# Fitting a nanobody to a putative gamma-glutamylcyclotransferase

How can one binder satisfy greasy side chains, opposite charges and exposed backbone at once? That is the problem posed by this site on a putative gamma-glutamylcyclotransferase from a Poribacteria bacterium. All structures and binding outcomes here come from computation rather than measurement.

Target sequence: MNLFVYGTLKDRGLIQSLLGRSLGDPSVATMPQCTTVISARGFPVIIPSENSSVEGVVWRGLTDQDFVILDKYEGCHVETPVYQRAKRKVIIDGKTEEVWVYLGTSMFIISIRKGSDERNIG

Starting nanobody: DVQLVESGGGVVQPGGSLRLSCVASGYTFGPLPMGWYRQAPGKEREKVAHIDLGGRTDYADSAKGRFTISRDESKNTVYLQMNSLRPEDTAAYYCRARDYKVDTDYWGQGTLVTVSS

The two are predicted to dock like this:
């Protein structure tokens, strides 16, 4: 299984420490039709966007156990998660590939857009 | 924000046992790697034990074979079982959680352990 990352998990030292094992070389990739917003705690969260793309890398050869650990790191099972894990298409060397990605939940996106609308009143 | 509350400290004779607990609250982004540190009077704070998200544990040499770190994710609690306690284990024990996503450390207020004859 393959994972597109765009924040702290791009750091080889960090992701290998979390997983307790070595990974191969990552591939540089671009995810189209999305952008990042910075959460209240300072980390990037992918949300949909028609006119933007996000650069990152793809880690390859991840196992189900690796995703158990990474889902914990990304807080996917807490009461009100910021991230969900989903399959999305990315571009690697001009070719499209479907990979896993941690991206904003519907509730996170709604909360950001409600806050923006409230700030833009007046 | 993350808040850590330690408990289980007290006075015990050499050779005795104590179990420390650290309850994490206010945490909305998922579990964190956690550990125990201690600081004796006049000394620097030192690592005692650590448990990562995969359940892997690491111990200071002074703790190996006597102390066991464990976690109950359902209760957001990390434990330190301390056996065969010695007077040199006397210290304030602090729970630490590290959030690598935002490069932030969280510390509890500490719980005092006194080992005396």

Residues are numbered sequentially along each chain, without an antibody numbering scheme. A script chooses the substitutions and applies them to the incumbent, the best design so far. They carry forward only when a variant beats it.

## 1. Positions 52 and 54

Problem: Can a variant with D to I at position 52 and G to L at position 54 out-bind the starting design?

Solution: No, it is predicted to fall far short. The original residues only graze target S17 and I69, yet the variant has no reliable placement. Added bulk may disturb this loop, CDR2.

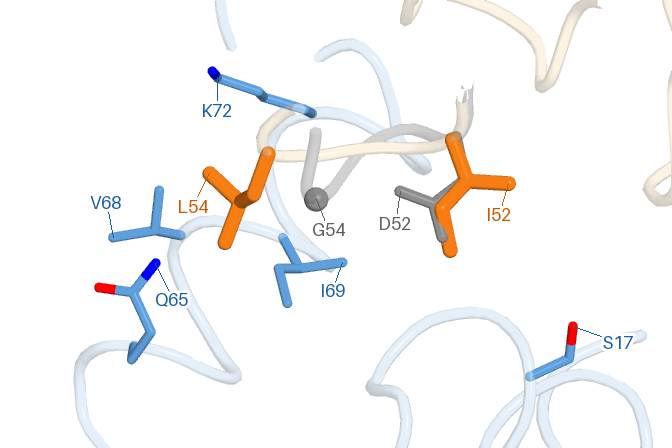
Substitutions at 52 and 54, with old side chains gray, new ones orange, and target residues, including S17 and I69, blue. These views use one predicted model apiece and draw its polar contacts as dashes; the text goes by what most predictions agree on, which may be fewer bonds.

## 2. Positions 53 and 56

Problem: Would L to D at position 53 and R to F at position 56 compromise the binder's hold?

Solution: Yes, severely, the prediction suggests. Binder L53 rests against target Y73, while R56 hydrogen-bonds to the backbone of target L18 and L19. No dependable pose emerges, plausibly because aspartate suits greasy packing poorly and a phenyl ring cannot donate those bonds.

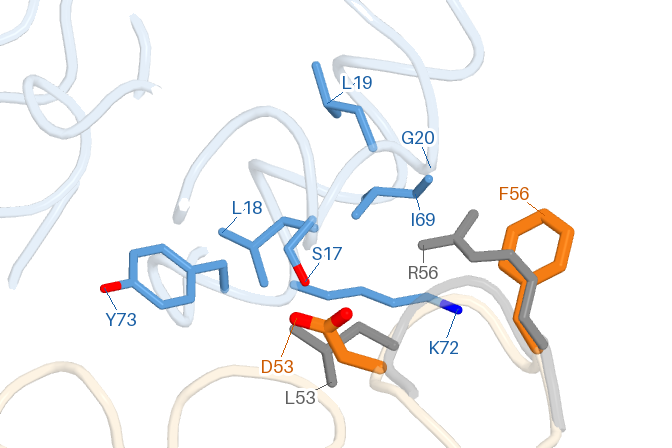
Substitutions at 53 and 56, overlaid on the incumbent's pose near target L18, L19 and Y73.

## 3. Positions 29 and 56

Problem: How do F to Y at position 29 and R to S at position 56 affect the bound state?

Solution: The modelled bound state is destabilised, and its geometry is uncertain. Tyrosine retains the ring that meets target F43 and V82, but serine may be too short to replace arginine's bonds to the target backbone.

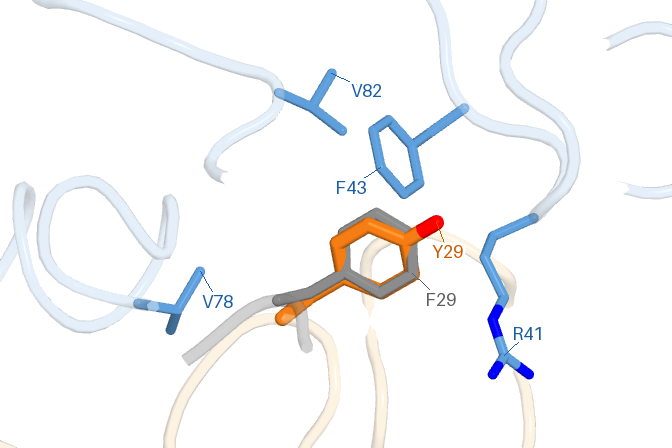
F to Y at position 29, near target F43 and V82.

## 4. Position 29

Problem: What's the verdict on F to L at position 29?

Solution: Unfavourable, with much weaker predicted binding and no settled pose. Leucine is still hydrophobic, so target F43 and V82 seem to need more than greasiness, perhaps the reach of a broad ring.

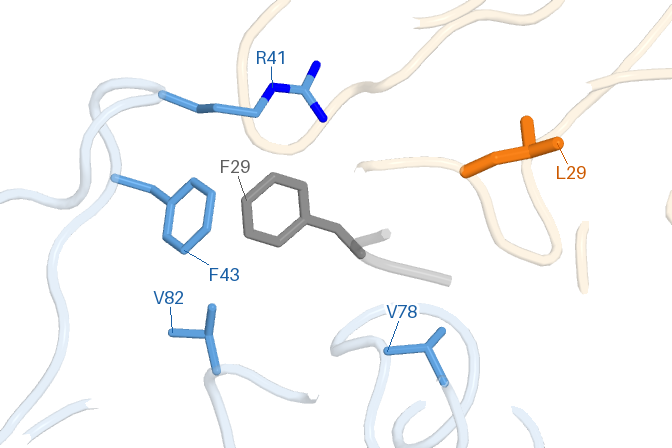
F to L at position 29, overlaid on the incumbent's pose near target F43 and V82.

## 5. Positions 28, 53 and 101

Problem: Is the interaction reinforced by T to K at position 28, L to I at position 53 and K to E at position 101?

Solution: No, it is predicted to be badly undermined. Binder K101 lies against target F43 and Y73 and forms a salt bridge with E74. Charge reversal could repel E74, although the new contacts are unresolved and the other substitutions may contribute.

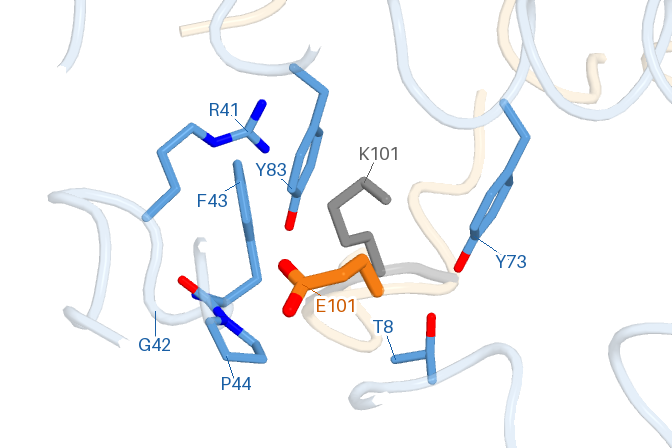
K to E at position 101, overlaid on the incumbent's pose near target F43 and Y73.

## 6. Positions 34, 53 and 100

Problem: What do M to I at position 34, L to I at position 53 and Y to H at position 100 do to affinity?

Solution: They sharply lower predicted affinity. Binder M34 has no steady target contact, while L53 meets target Y73 and Y100 meets target L14. Without a trustworthy pose, the cause remains unclear.

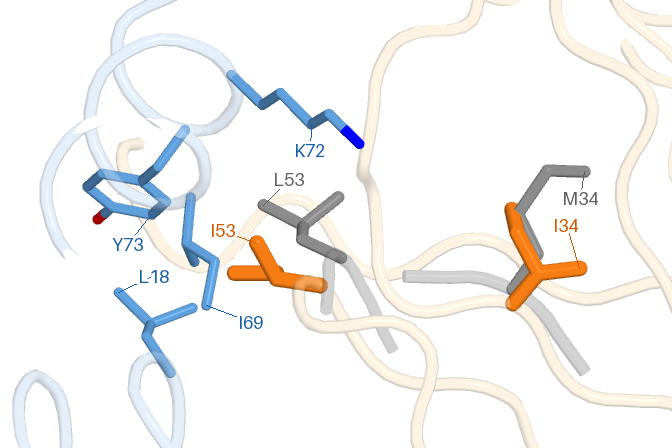
Substitutions at 34 and 53, overlaid on the incumbent's pose near target L18, I69 and Y73.

## 7. Positions 29, 31 and 54

Problem: Can a variant with F to E at position 29, P to H at position 31 and G to N at position 54 out-bind the incumbent?

Solution: No, its computed binding falls short. Binder E29 gains a salt bridge to target R41, H31 a backbone hydrogen bond with target K72, and N54 contact with target I69. However, binder R56 loses its bonds to target L18 and L19, which may outweigh those gains.

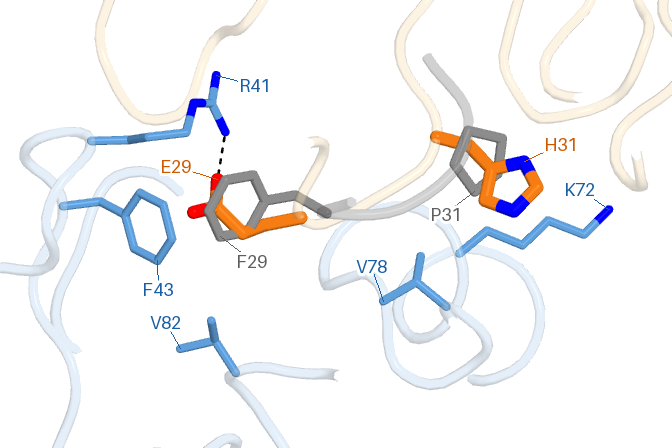
Substitutions at 29 and 31, near target R41, F43 and K72.

## 8. Positions 28 and 106

Problem: Would T to Q at position 28 and Y to D at position 106 compromise the hold?

Solution: Yes, the hold is expected to loosen, and the placement becomes doubtful. Binder T28 only brushes target V78 and binder Y106 has no steady partner, so contacts do not explain this.

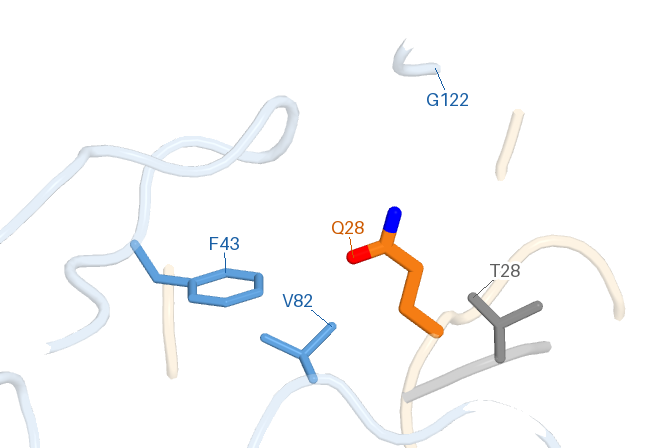
T to Q at position 28, with target F43 and V82.

## 9. Positions 30, 53 and 101

Problem: How would you characterise the impact of G to N at position 30, L to F at position 53 and K to D at position 101?

Solution: The modelled bound state is greatly destabilised, with no clear pose. Aspartate cannot replace lysine's salt bridge to target E74, and the other, enlarged side chains may crowd target K72 and Y73.

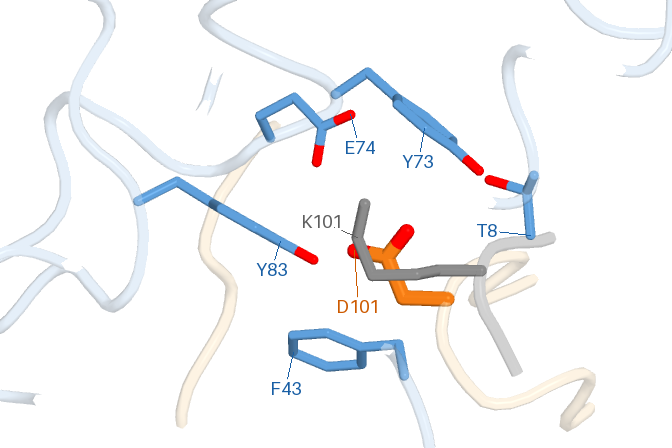
K to D at position 101, overlaid on the incumbent's pose near target Y73 and E74.

## 10. Positions 30, 101 and 106

Problem: What's the verdict on G to D at position 30, K to Y at position 101 and Y to E at position 106?

Solution: Unfavourable, with far weaker predicted binding and no reliable placement. Tyrosine could pack against target F43 and Y73 but lacks the charge to pair with E74, one possible cause among several.

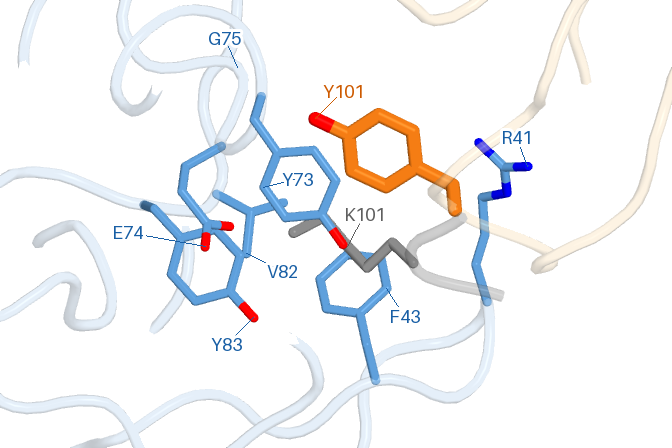
K to Y at position 101, overlaid on the incumbent's pose near target F43, Y73 and E74.

## 11. Positions 29, 55 and 100

Problem: Is the interaction reinforced by F to Y at position 29, G to D at position 55 and Y to H at position 100?

Solution: Yes, the prediction shows it reinforced, and this variant becomes the incumbent. The ring at 29 shifts from target F43 and V82 to R41. Binder H100 keeps the contact with target L14, and position 55 still has no steady partner. Both Y29 and H100 also appear in losing variants, so no single substitution earns the credit.

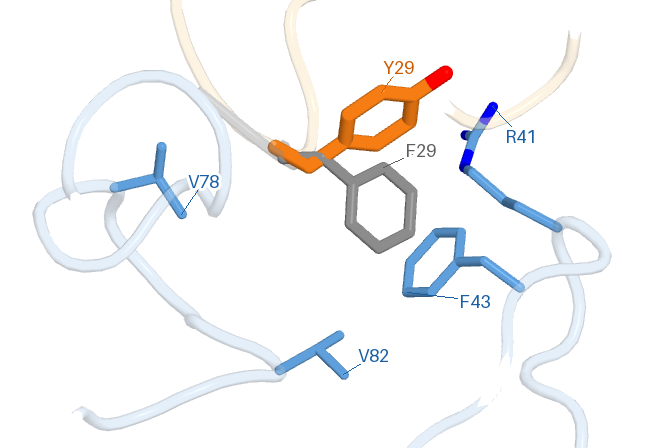
F to Y at position 29, near target R41, F43 and V82.

## 12. Position 56

Problem: What does R to S at position 56 do to affinity?

Solution: It lowers predicted affinity. Arginine hydrogen-bonds to the backbone of target L18 and L19 and leans on L19 and G20, whereas serine makes no lasting contact. This isolated substitution suggests that arginine's reach and hydrogen-bond donors matter.

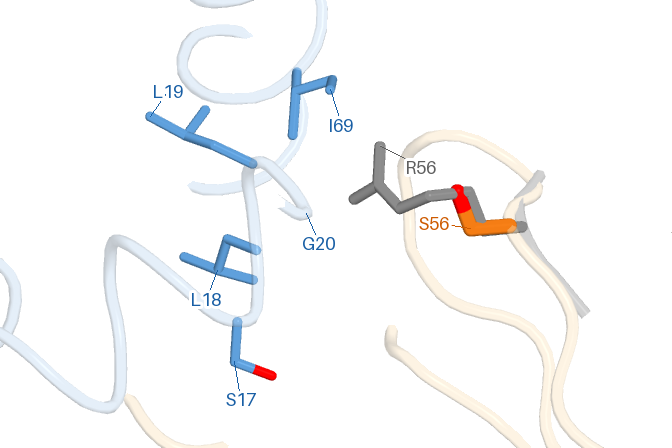
R to S at position 56, near target L18, L19 and G20.

## 13. Positions 28 and 31

Problem: Can a variant with T to D at position 28 and P to L at position 31 out-bind the incumbent?

Solution: Yes, it is predicted to, and both substitutions carry forward. Position 28 gives up a hydrogen bond to target R41 and now skims V78 and T80. Binder L31 still touches target K72 and adds a hydrogen bond between their backbones, perhaps because leucine has the amide hydrogen that proline lacks. Binder L53 and H100 also gain contact with target L18 and Y73, respectively.

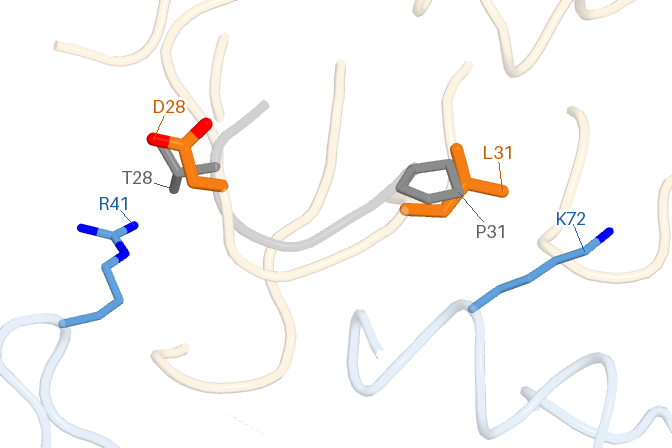
Substitutions at 28 and 31, near target R41 and K72.

## 14. Position 53

Problem: Would L to V at position 53 compromise the hold?

Solution: Unlikely; the hold is predicted to tighten, making this the incumbent. Valine keeps contact with target L18 and Y73 and adds I69, suggesting that the smaller side chain seats more snugly. Binder K101 regains its salt bridge with target E74, while binder H100 leaves target Y73.

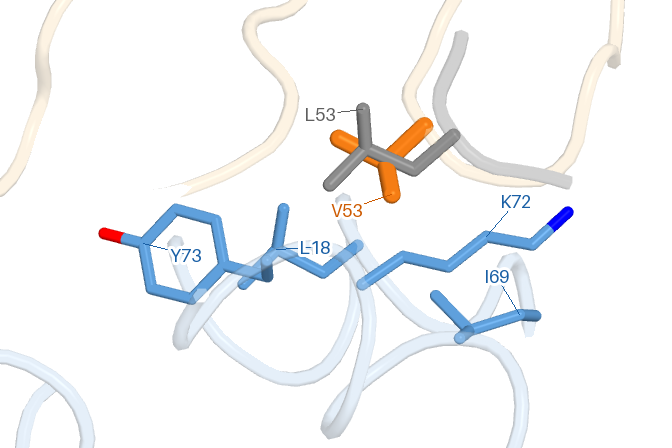
L to V at position 53, near target L18, I69 and Y73.

## 15. Positions 29, 56 and 102

Problem: How do Y to F at position 29, R to T at position 56 and V to Y at position 102 affect the bound state?

Solution: The computed bound state is strongly destabilised and poorly defined. Threonine probably cannot reach the target backbone as arginine does, and tyrosine may be too large where binder V102 meets target R41, G42 and F43.

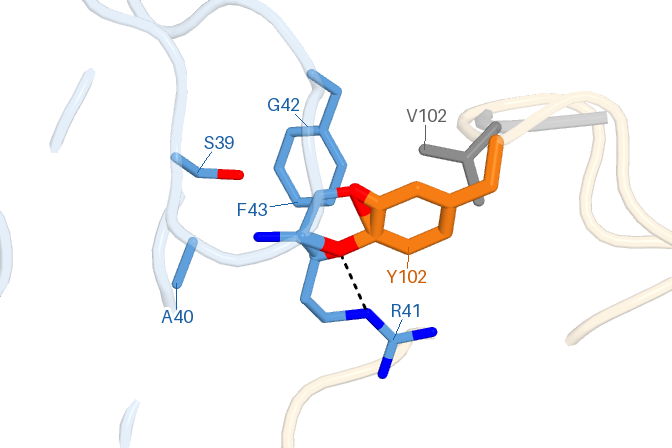
V to Y at position 102, near target R41, G42 and F43.

## 16. Positions 56 and 101

Problem: What's the verdict on R to L at position 56 and K to H at position 101?

Solution: Unfavourable, with much weaker expected binding and no convincing pose. Leucine's side chain cannot hydrogen-bond to target S17, L18 and L19. Histidine, shorter than lysine and mostly neutral, probably pairs poorly with target E74.

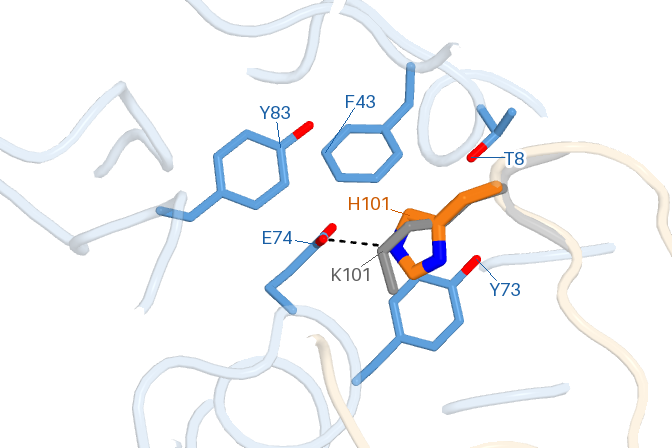
K to H at position 101, near target F43, Y73 and E74.

## 17. Positions 58 and 103

Problem: Is the interaction reinforced by D to T at position 58 and D to N at position 103?

Solution: No, it is predicted to stay about the same, so the incumbent remains. Neither position steadily touches the target before or after, which may explain why these charges are dispensable.

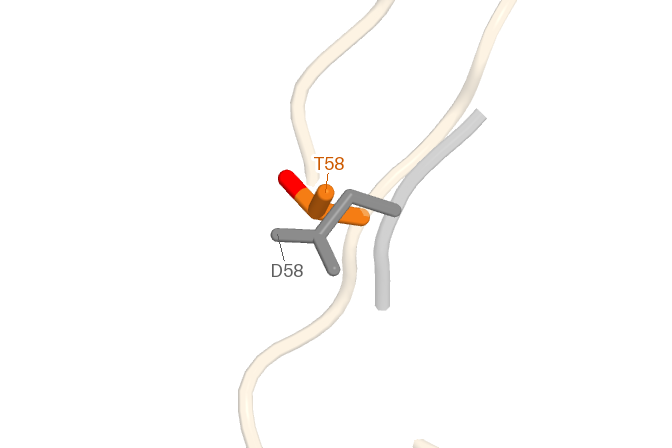
D to T at position 58, with no target residue close enough to draw.

## 18. Positions 30, 99 and 102

Problem: What do G to F at position 30, D to A at position 99 and V to G at position 102 do to affinity?

Solution: They lower computed affinity steeply and leave the pose uncertain. Phenylalanine may clash where glycine skirts target K72 through G75. Alanine cannot keep the salt bridge to target R41, and glycine removes the side chain resting on target R41, G42 and F43.

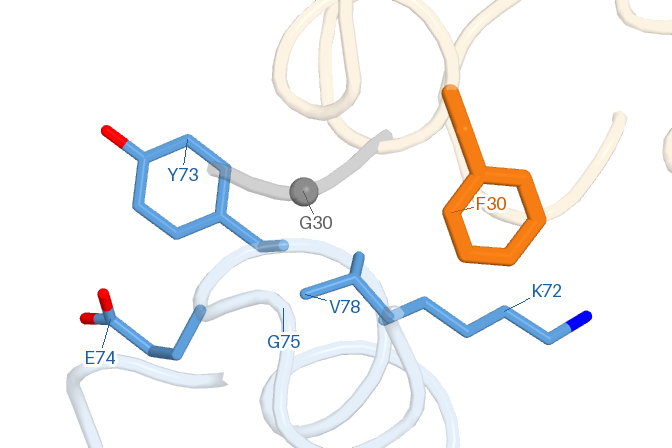
G to F at position 30, overlaid on the incumbent's pose near target K72, G75 and V78.

## 19. Positions 29, 104 and 106

Problem: Can a variant with Y to I at position 29, T to E at position 104 and Y to D at position 106 out-bind the incumbent?

Solution: No, it is predicted to fall far short, without a dependable pose. In the incumbent, Y29 presses against target R41, T104 grazes it and Y106 hydrogen-bonds to it. Adding acids near this arginine apparently cannot make up for the lost tyrosines.

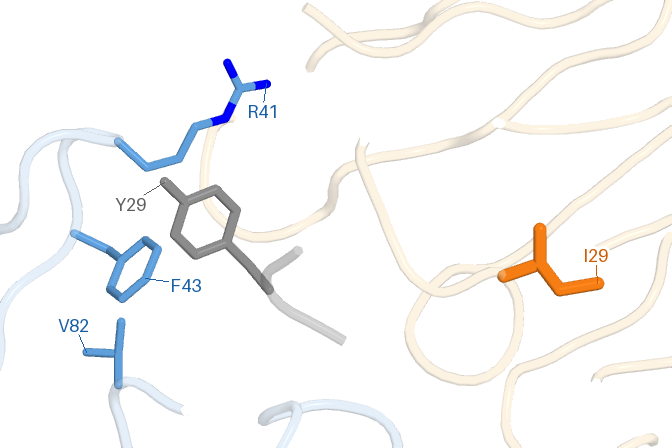
Y to I at position 29, overlaid on the incumbent's pose near target R41, F43 and V82.

## What this target wants

The best design is variant 14, with far better predicted binding than the start and a confidently modelled interface. It carries D28, Y29, L31, V53, D55 and H100.

Final sequence: DVQLVESGGGVVQPGGSLRLSCVASGYDYGLLPMGWYRQAPGKEREKVAHIDVGDRTDYADSAKGRFTISRDESKNTVYLQMNSLRPEDTAAYYCRARDHKVDTDYWGQGTLVTVSS

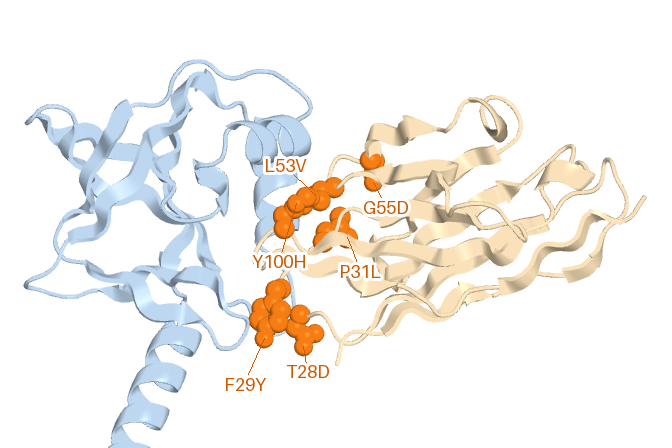
The final complex, with the target pale blue, the binder pale orange, and side chains that differ from the start as orange spheres.

The predictions favour two long, positive binder side chains: R56 for the backbone of target S17, L18 and L19, and K101 for target F43, Y73 and E74. Every variant replacing either fares worse, although only R56 is tested alone. Binder D99 and framework E73 supply negative partners for target R41 and K72, respectively, and binder Y106 adds a hydrogen bond to R41.

For packing, the predictions favour an aromatic ring at binder position 29 against target R41, F43 and V82, and a compact valine at 53 against target L18, I69 and Y73. Binder L31, H100 and V102 complete the fit, though their separate contributions are untested.

The substitutions to avoid, on these predictions, are those that shorten 56, remove the positive charge at 101 or put an aliphatic side chain at 29. Enlarging G30 or placing an acid at 106 also looks risky, though that evidence comes only from combined substitutions.